Biochemist: The target is a Lar family restriction alleviation protein from Photorhabdus, or possibly one domain of it: MKDELNLPCECGGTAVLCWSLWGDKYSYRHKCVRCQDESISYDTPEESASAWMKRMSEAIENHFKTQ

The starting design is an 80-residue minibinder: SPMKRERVRNLREQIMFIAKKAIERGYDRRALEEIKREVAKGPGARELIRILRRLARRVRGDPKAHRLVKMLIRLAALAA

Predicted starting complex, target first:
């Protein structure tokens, strides 16, 4: 869990884990506090973290592929 | 942990990719090939931090690449 709370963002900032309660169900997402980039919501913090890290890996690949 | 092991494996793959692309773009081949050889040995997160710092120095001329490599350093620290 703590490894999923604060993740790096490609902008150099930090994406923090956010959650919302809708009825009796929690949802989780990441939002960069520097650039405000925000993910869609997931059922678990682990899914949100994995999706964020996949986006960061894709950013690396895209940068080097387009140069 | 399985999550940390997967993260370390992904870091090794990303370093190999970046080093390959940097060589193709005319960066210091000797230093980048050394980095590739070290990564091929399967180093853990703490060693990857040291390798990533060296890679960051080699890509300083590309500010976005430098920022992305520094992002990988932060990821390696989480896996350490």
């Amino acid at each position: 869990m703590k490894d999923e709370l604060n993740l790096p963002c490609e902008c150099g900032g930090t994406a923090v884990l956010c959650w919302s309660l809708w009825g009796d169900k929690y949802s989780y997402r990441h939002k960069c506090v520097r650039c405000q980039d925000e993910s869609i919501s997931y059922d678990t913090p682990e899914e949100s973290a994995s999706a964020w890290m996949k986006r960061m890996s894709e950013a690396i690949e895209n940068h080097f592929k387009t140069q | 942990s399985p999550m940390k092991r997967e993260r370390v494996r992904n870091l090794r793959e990303q370093i190999m990719f970046i080093a390959k692309k940097a060589i193709e773009r005319g960066y210091d081949r000797r230093a980048l090939e050394e980095i590739k050889r070290e990564v091929a040995k399967g180093p853990g997160a703490r060693e990857l931090i040291r390798i990533l710092r060296r890679l960051a120095r080699r890509v300083r001329g590309d500010p976005k690449a430098h920022r992305l490599v520094k992002m990988l350093i932060r990821l390696a620290a989480l896996a350490a």

Where do they meet?

Structural biologist: All structures and binding effects here are computed, not measured. Binder helices 1 and 4 lie against a target helix bearing Met53, Met56, Ile60, His63 and Phe64. Helix 4 also reaches the target's strand and loop residues from Pro8 to Thr14.

Biochemist: What do the binder mutations Phe17Leu, Met71Phe and Leu75Ile do together?

Structural biologist: Predicted affinity falls sharply. Originally, Phe17 in helix 1 touches target Glu61 and Phe64, while Met71 and Leu75 in helix 4 share target Pro8. The replacements are all hydrophobic, yet no reliable complex emerges, so shape probably matters.

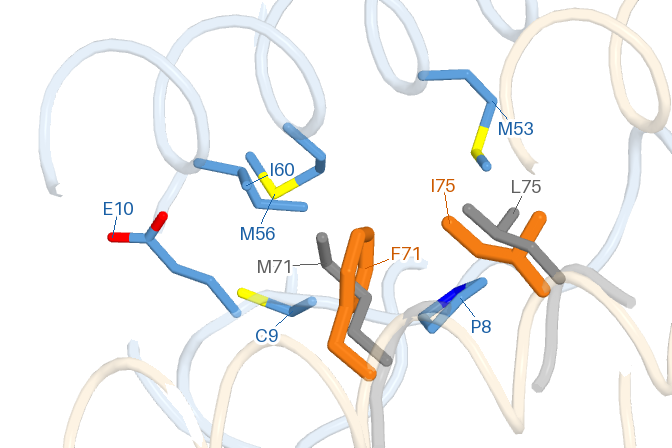
Met71Phe and Leu75Ile, with old side chains gray, new ones orange, and target residues including Pro8, Met53 and Met56 blue. Throughout, dashed lines are the polar contacts of just the one model drawn; the text follows the consensus of the predictions, so the two can differ.

Biochemist: And Arg74Lys, in helix 4?

Structural biologist: Computed binding goes down. Arginine hydrogen-bonds to target Thr14 and the backbone of Gly12 and Gly13, whereas lysine keeps only the contact with target Pro8. Charge alone apparently cannot replace arginine's spread of donors.

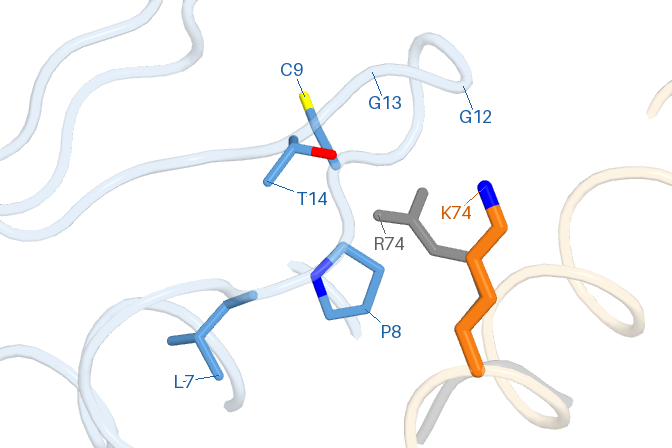
Arg74Lys beside target Pro8, Gly12, Gly13 and Thr14.

Biochemist: What about Arg7Ser, Phe17His and Leu75Pro?

Structural biologist: The predicted effect is strongly negative, with no dependable placement. Arg7 only grazes target Asp3, but Leu75 rests against target Pro8 and Met53. Proline could distort helix 4, though its effect isn't isolated.

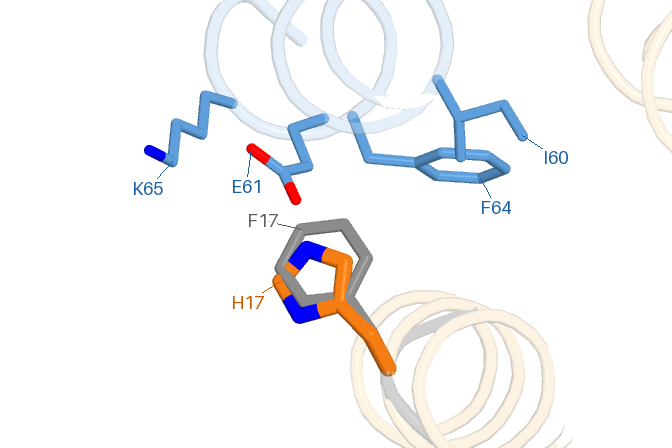
Phe17His, overlaid on the earlier pose, near target Glu61 and Phe64.

Biochemist: Phe17Ala by itself?

Structural biologist: It is predicted to diminish binding greatly. The binder has no clear docking position, plausibly because a methyl group cannot cover target Glu61 and Phe64 as the ring does.

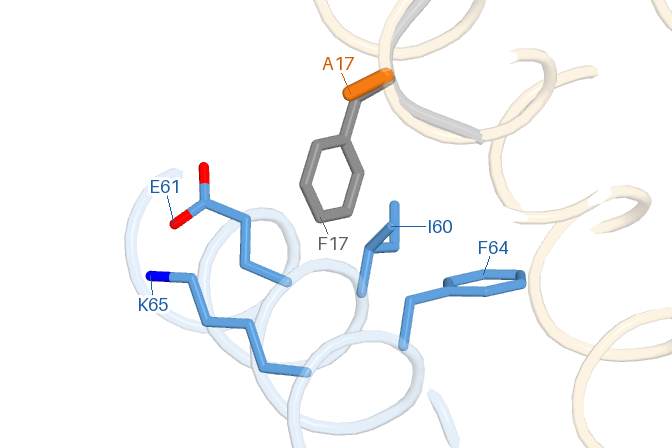
Phe17Ala, overlaid on the earlier pose, near target Ile60 and Phe64.

Biochemist: How does Ala65Gln fare?

Structural biologist: The calculation strongly disfavors it. Ala65, in helix 4, sits against target Phe64. A longer polar side chain may suit that ring poorly, but the variant's geometry is uncertain.

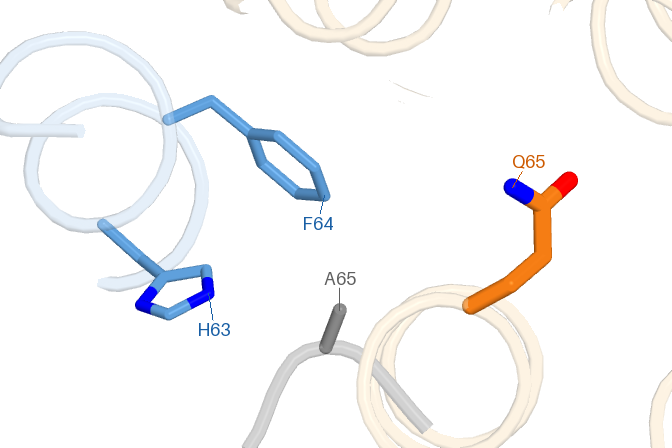
Ala65Gln on the earlier pose, beside target His63 and Phe64.

Biochemist: Lys4His with Met71Ala and Arg74Tyr?

Structural biologist: Computed binding drops steeply, leaving no trustworthy arrangement. Lys4 hardly reaches the target, whereas Met71 spans target Pro8, Glu10, Met56 and Ile60. Shortening it while replacing Arg74 may weaken two neighboring anchors.

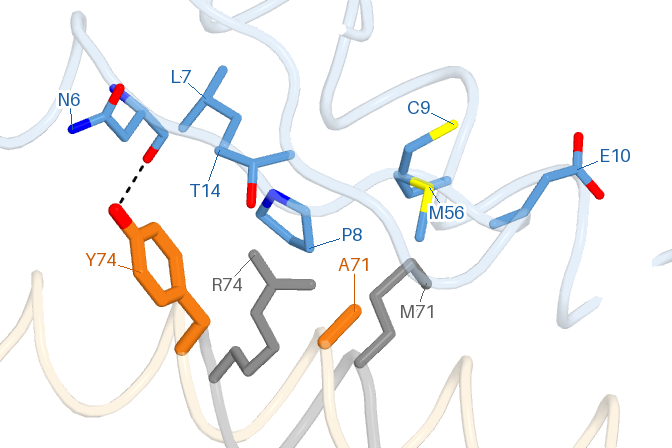
Arg74Tyr and Met71Ala near target Pro8, Thr14 and Met56.

Biochemist: What happens with Phe17Lys?

Structural biologist: Predicted affinity plunges. Lysine might in principle pair with target Glu61, but no convincing complex appears, suggesting that ring packing on target Phe64 matters more.

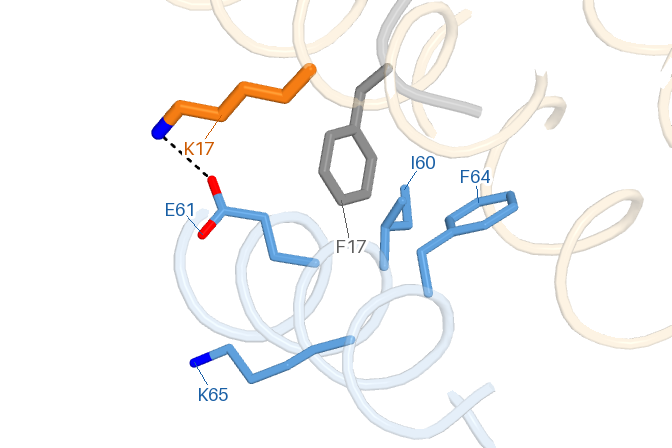
Phe17Lys with target Glu61 and Phe64.

Biochemist: And Arg12Tyr?

Structural biologist: Computed binding is essentially unchanged. Neither residue at this helix 1 position steadily touches the target. Binder Gln14 gains contact with target Ile60, but the mutation isn't kept.

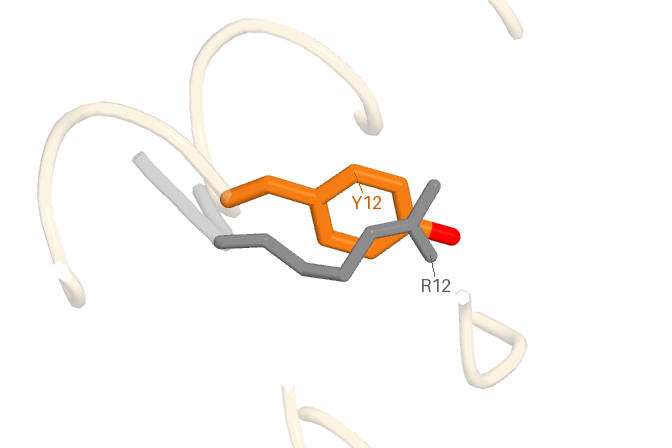
Arg12Tyr, with no target residue close enough to draw.

Biochemist: What does Asp62Ser do?

Structural biologist: It has a large negative predicted effect. Asp62, in a binder loop, hydrogen-bonds to target His63. Serine is shorter and uncharged and may lose that bond, although its placement is unresolved.

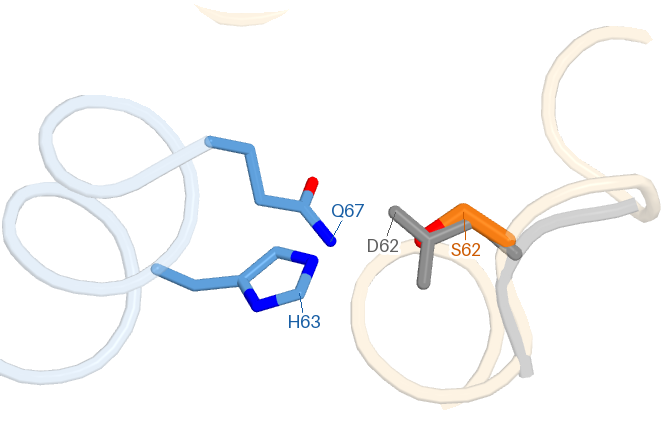
Asp62Ser on the earlier pose, near target His63 and Gln67.

Biochemist: Lys21Arg, Asp62Glu and Arg74Ser together?

Structural biologist: They are heavily disfavored by the calculation, with no settled binding mode. Lys21 normally leans on target Phe64. The first two mutations preserve charge but alter reach, and serine probably cannot span Arg74's hydrogen bonds. Any could contribute.

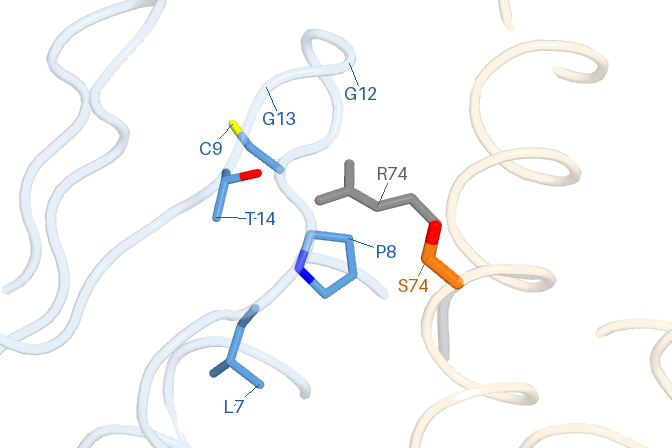
Arg74Ser on the earlier pose, facing target Gly12, Gly13 and Thr14.

Biochemist: How about Ala65Arg?

Structural biologist: Predicted affinity falls a long way, and docking becomes uncertain. As with glutamine, a long polar group seems a poor replacement for alanine against target Phe64.

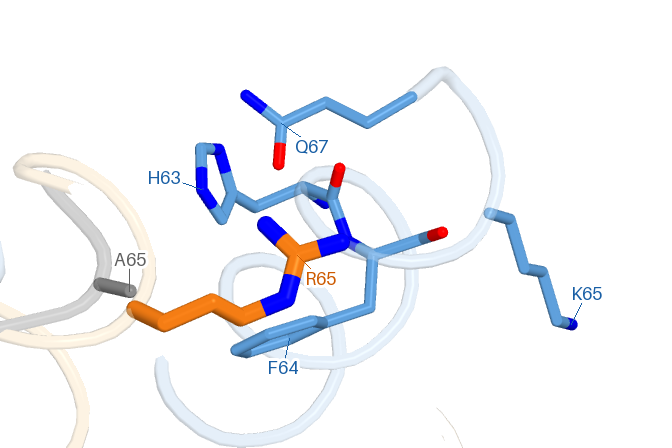
Ala65Arg, overlaid on the earlier pose, with target His63 and Phe64.

Biochemist: Gln14Leu, Phe17Ala and Ile18Leu?

Structural biologist: Computed binding goes far down, without a credible complex. Originally Gln14 brushes target Ser57 and Ile60, and Ile18 meets target Ile60 and Phe64. Phe17Ala alone already causes a large predicted loss, so the leucines can't be judged.

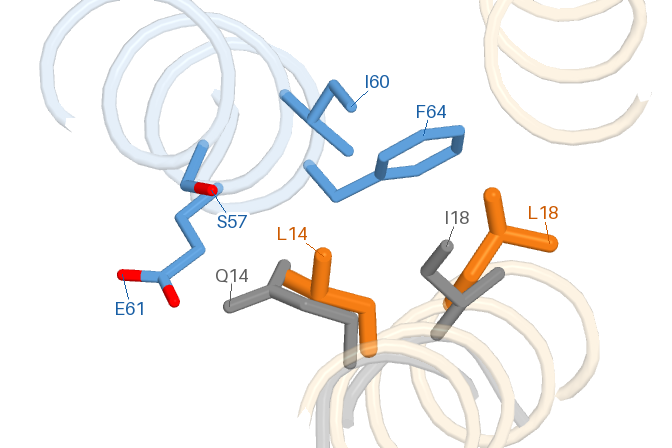
Ile18Leu and Gln14Leu near target Ser57, Ile60 and Phe64.

Biochemist: What of Arg9Glu, Ala65Leu and Met71Ser?

Structural biologist: The predicted effect is negative, and the pose is doubtful. Arg9 has no stable target partner, while Ala65 adjoins target Phe64. Losing Met71's broad nonpolar contact is one possible cause.

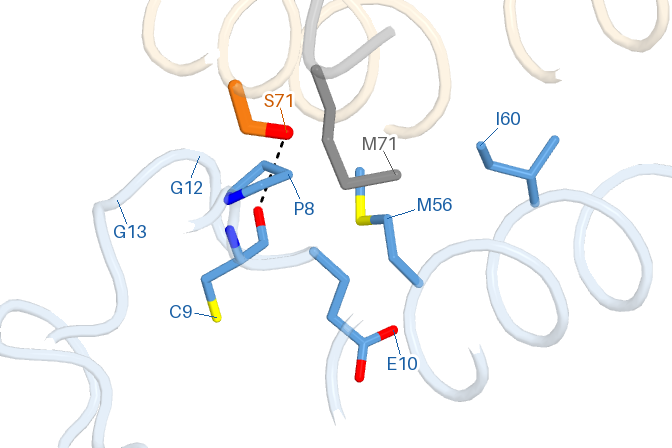
Met71Ser among target Pro8, Glu10, Met56 and Ile60.

Biochemist: Ala65Gly, Arg74Tyr and Leu78Ile?

Structural biologist: Predicted affinity holds about level. Tyr74 trades arginine's hydrogen bonds for one to the backbone of target Asn6, and lies along target Asn6, Leu7 and Pro8. Gly65's backbone bonds to target His63, while binder position 78 stays peripheral. Gains may offset losses, and nothing is carried forward.

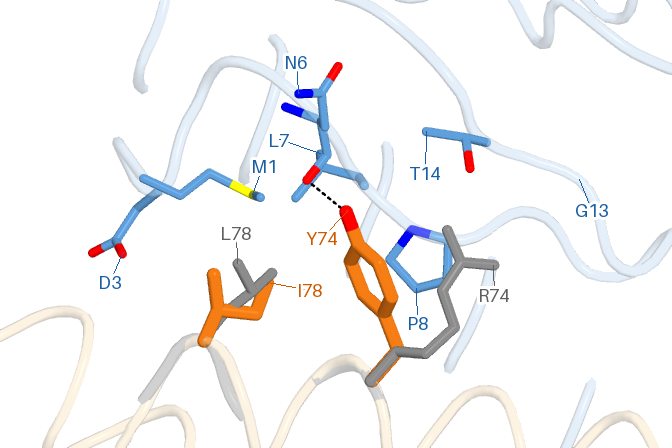
Arg74Tyr and Leu78Ile near target Asn6, Leu7 and Pro8.

Biochemist: And Phe17Tyr?

Structural biologist: The predicted effect is roughly neutral. Tyrosine retains target Glu61 and Phe64 and adds Ile60, while binder Arg67 loses its bond to target Glu10's backbone. Keeping a six-membered aromatic ring seems sufficient. The starting design remains the running best.

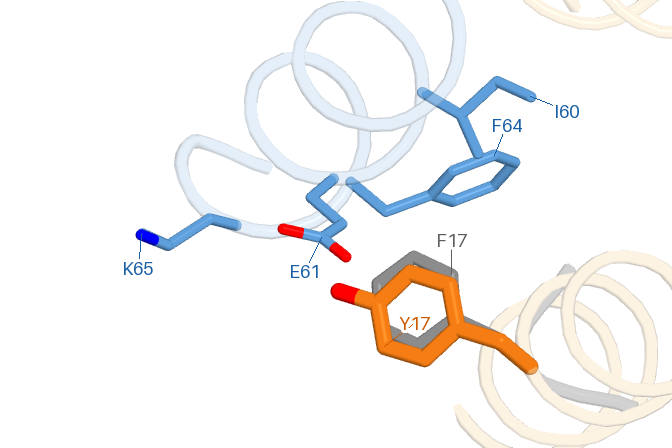
Phe17Tyr beside target Ile60, Glu61 and Phe64.

Biochemist: What about Ala22Leu, Arg58Glu and Ala65Leu?

Structural biologist: Predicted affinity rises, making this variant the running best. Leu22 in helix 1 reaches target Phe64, where alanine made no steady contact, and Leu65 touches target His63 as well as Phe64. Position 58, in helix 3, stays out of the interface. Some contacts disappear, including binder Met71's with target Ile60. Enclosing Phe64 in nonpolar side chains may explain the gain, but no mutation is isolated.

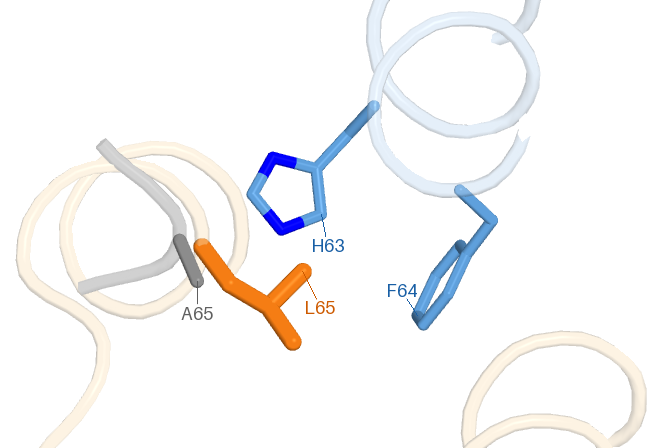
Ala65Leu beside target His63 and Phe64.

Biochemist: On that background, what does Arg7Phe do?

Structural biologist: It is predicted to boost binding and is kept. In the running best, Arg7 in helix 1 forms a salt bridge with target Asp3 and touches Met53. Phenylalanine gives up the bridge and nestles against target Leu7 and Met53, a nonpolar patch that probably suits it better. Binder Lys4 also gains a salt bridge to target Glu4, and binder Glu6 a hydrogen bond to target Ser50.

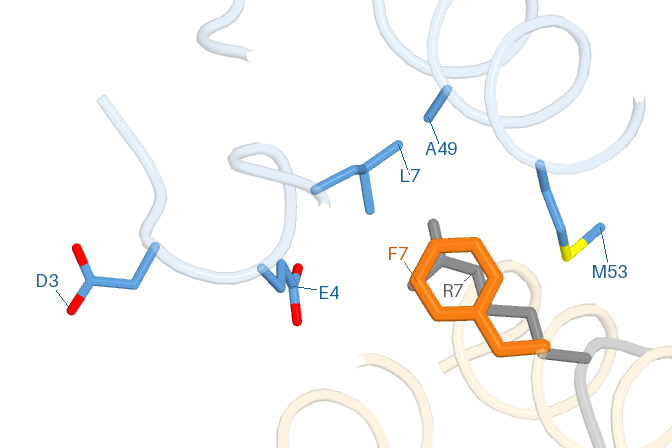
Arg7Phe with target Asp3, Leu7 and Met53.

Biochemist: And Asn10Phe?

Structural biologist: Computed binding goes up, so it joins the running best. Asn10, in helix 1, touches target Met53 and hydrogen-bonds to Ser57. The ring contacts both and adds target Met56. Covering those methionines appears to outweigh losing that hydrogen bond and some contacts elsewhere, including binder Lys4's salt bridge.

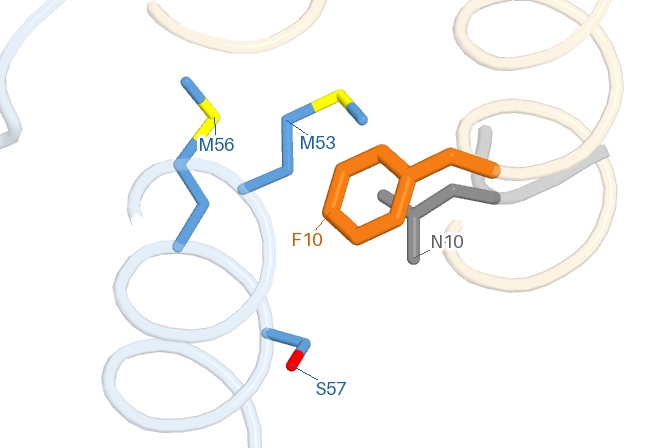
Asn10Phe against target Met53, Met56 and Ser57.

Biochemist: Which design is best overall?

Structural biologist: The one carrying Arg7Phe, Asn10Phe, Ala22Leu, Arg58Glu and Ala65Leu. Its interface is modelled with confidence, and its predicted binding is far better than the start's: SPMKREFVRFLREQIMFIAKKLIERGYDRRALEEIKREVAKGPGARELIRILRRLAREVRGDPKLHRLVKMLIRLAALAA

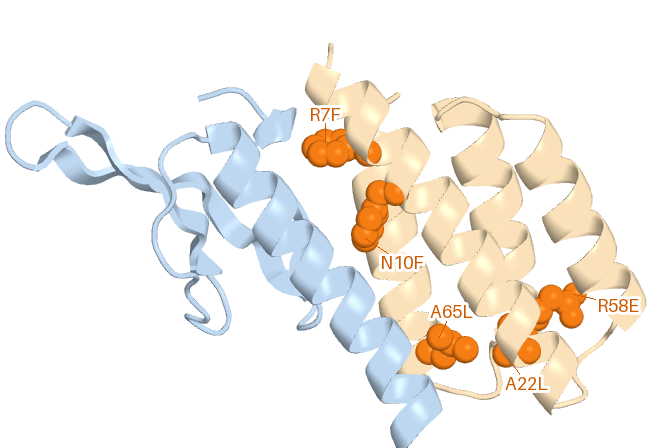
The final complex, with the target pale blue, the binder pale orange and the mutated side chains as orange spheres.

Biochemist: So what does this target want from a binder?

Structural biologist: The predictions favor nonpolar cover over two patches. Around target Leu7, Met53 and Met56, they favor phenylalanines at binder positions 7 and 10. Around target Ile60 and Phe64, they favor phenylalanine or tyrosine at 17, with leucines at 22 and 65 supported only as part of a combination. Binder Ile18, Leu68, Met71, Leu72 and Leu75 complete the hydrophobic face, though none is varied alone.

For polar contacts, they favor binder Asp62 facing target His63, and arginine over lysine at 74, where tyrosine is tolerated in one combination. They argue against alanine or lysine at 17, serine at 62, and long polar side chains at 65.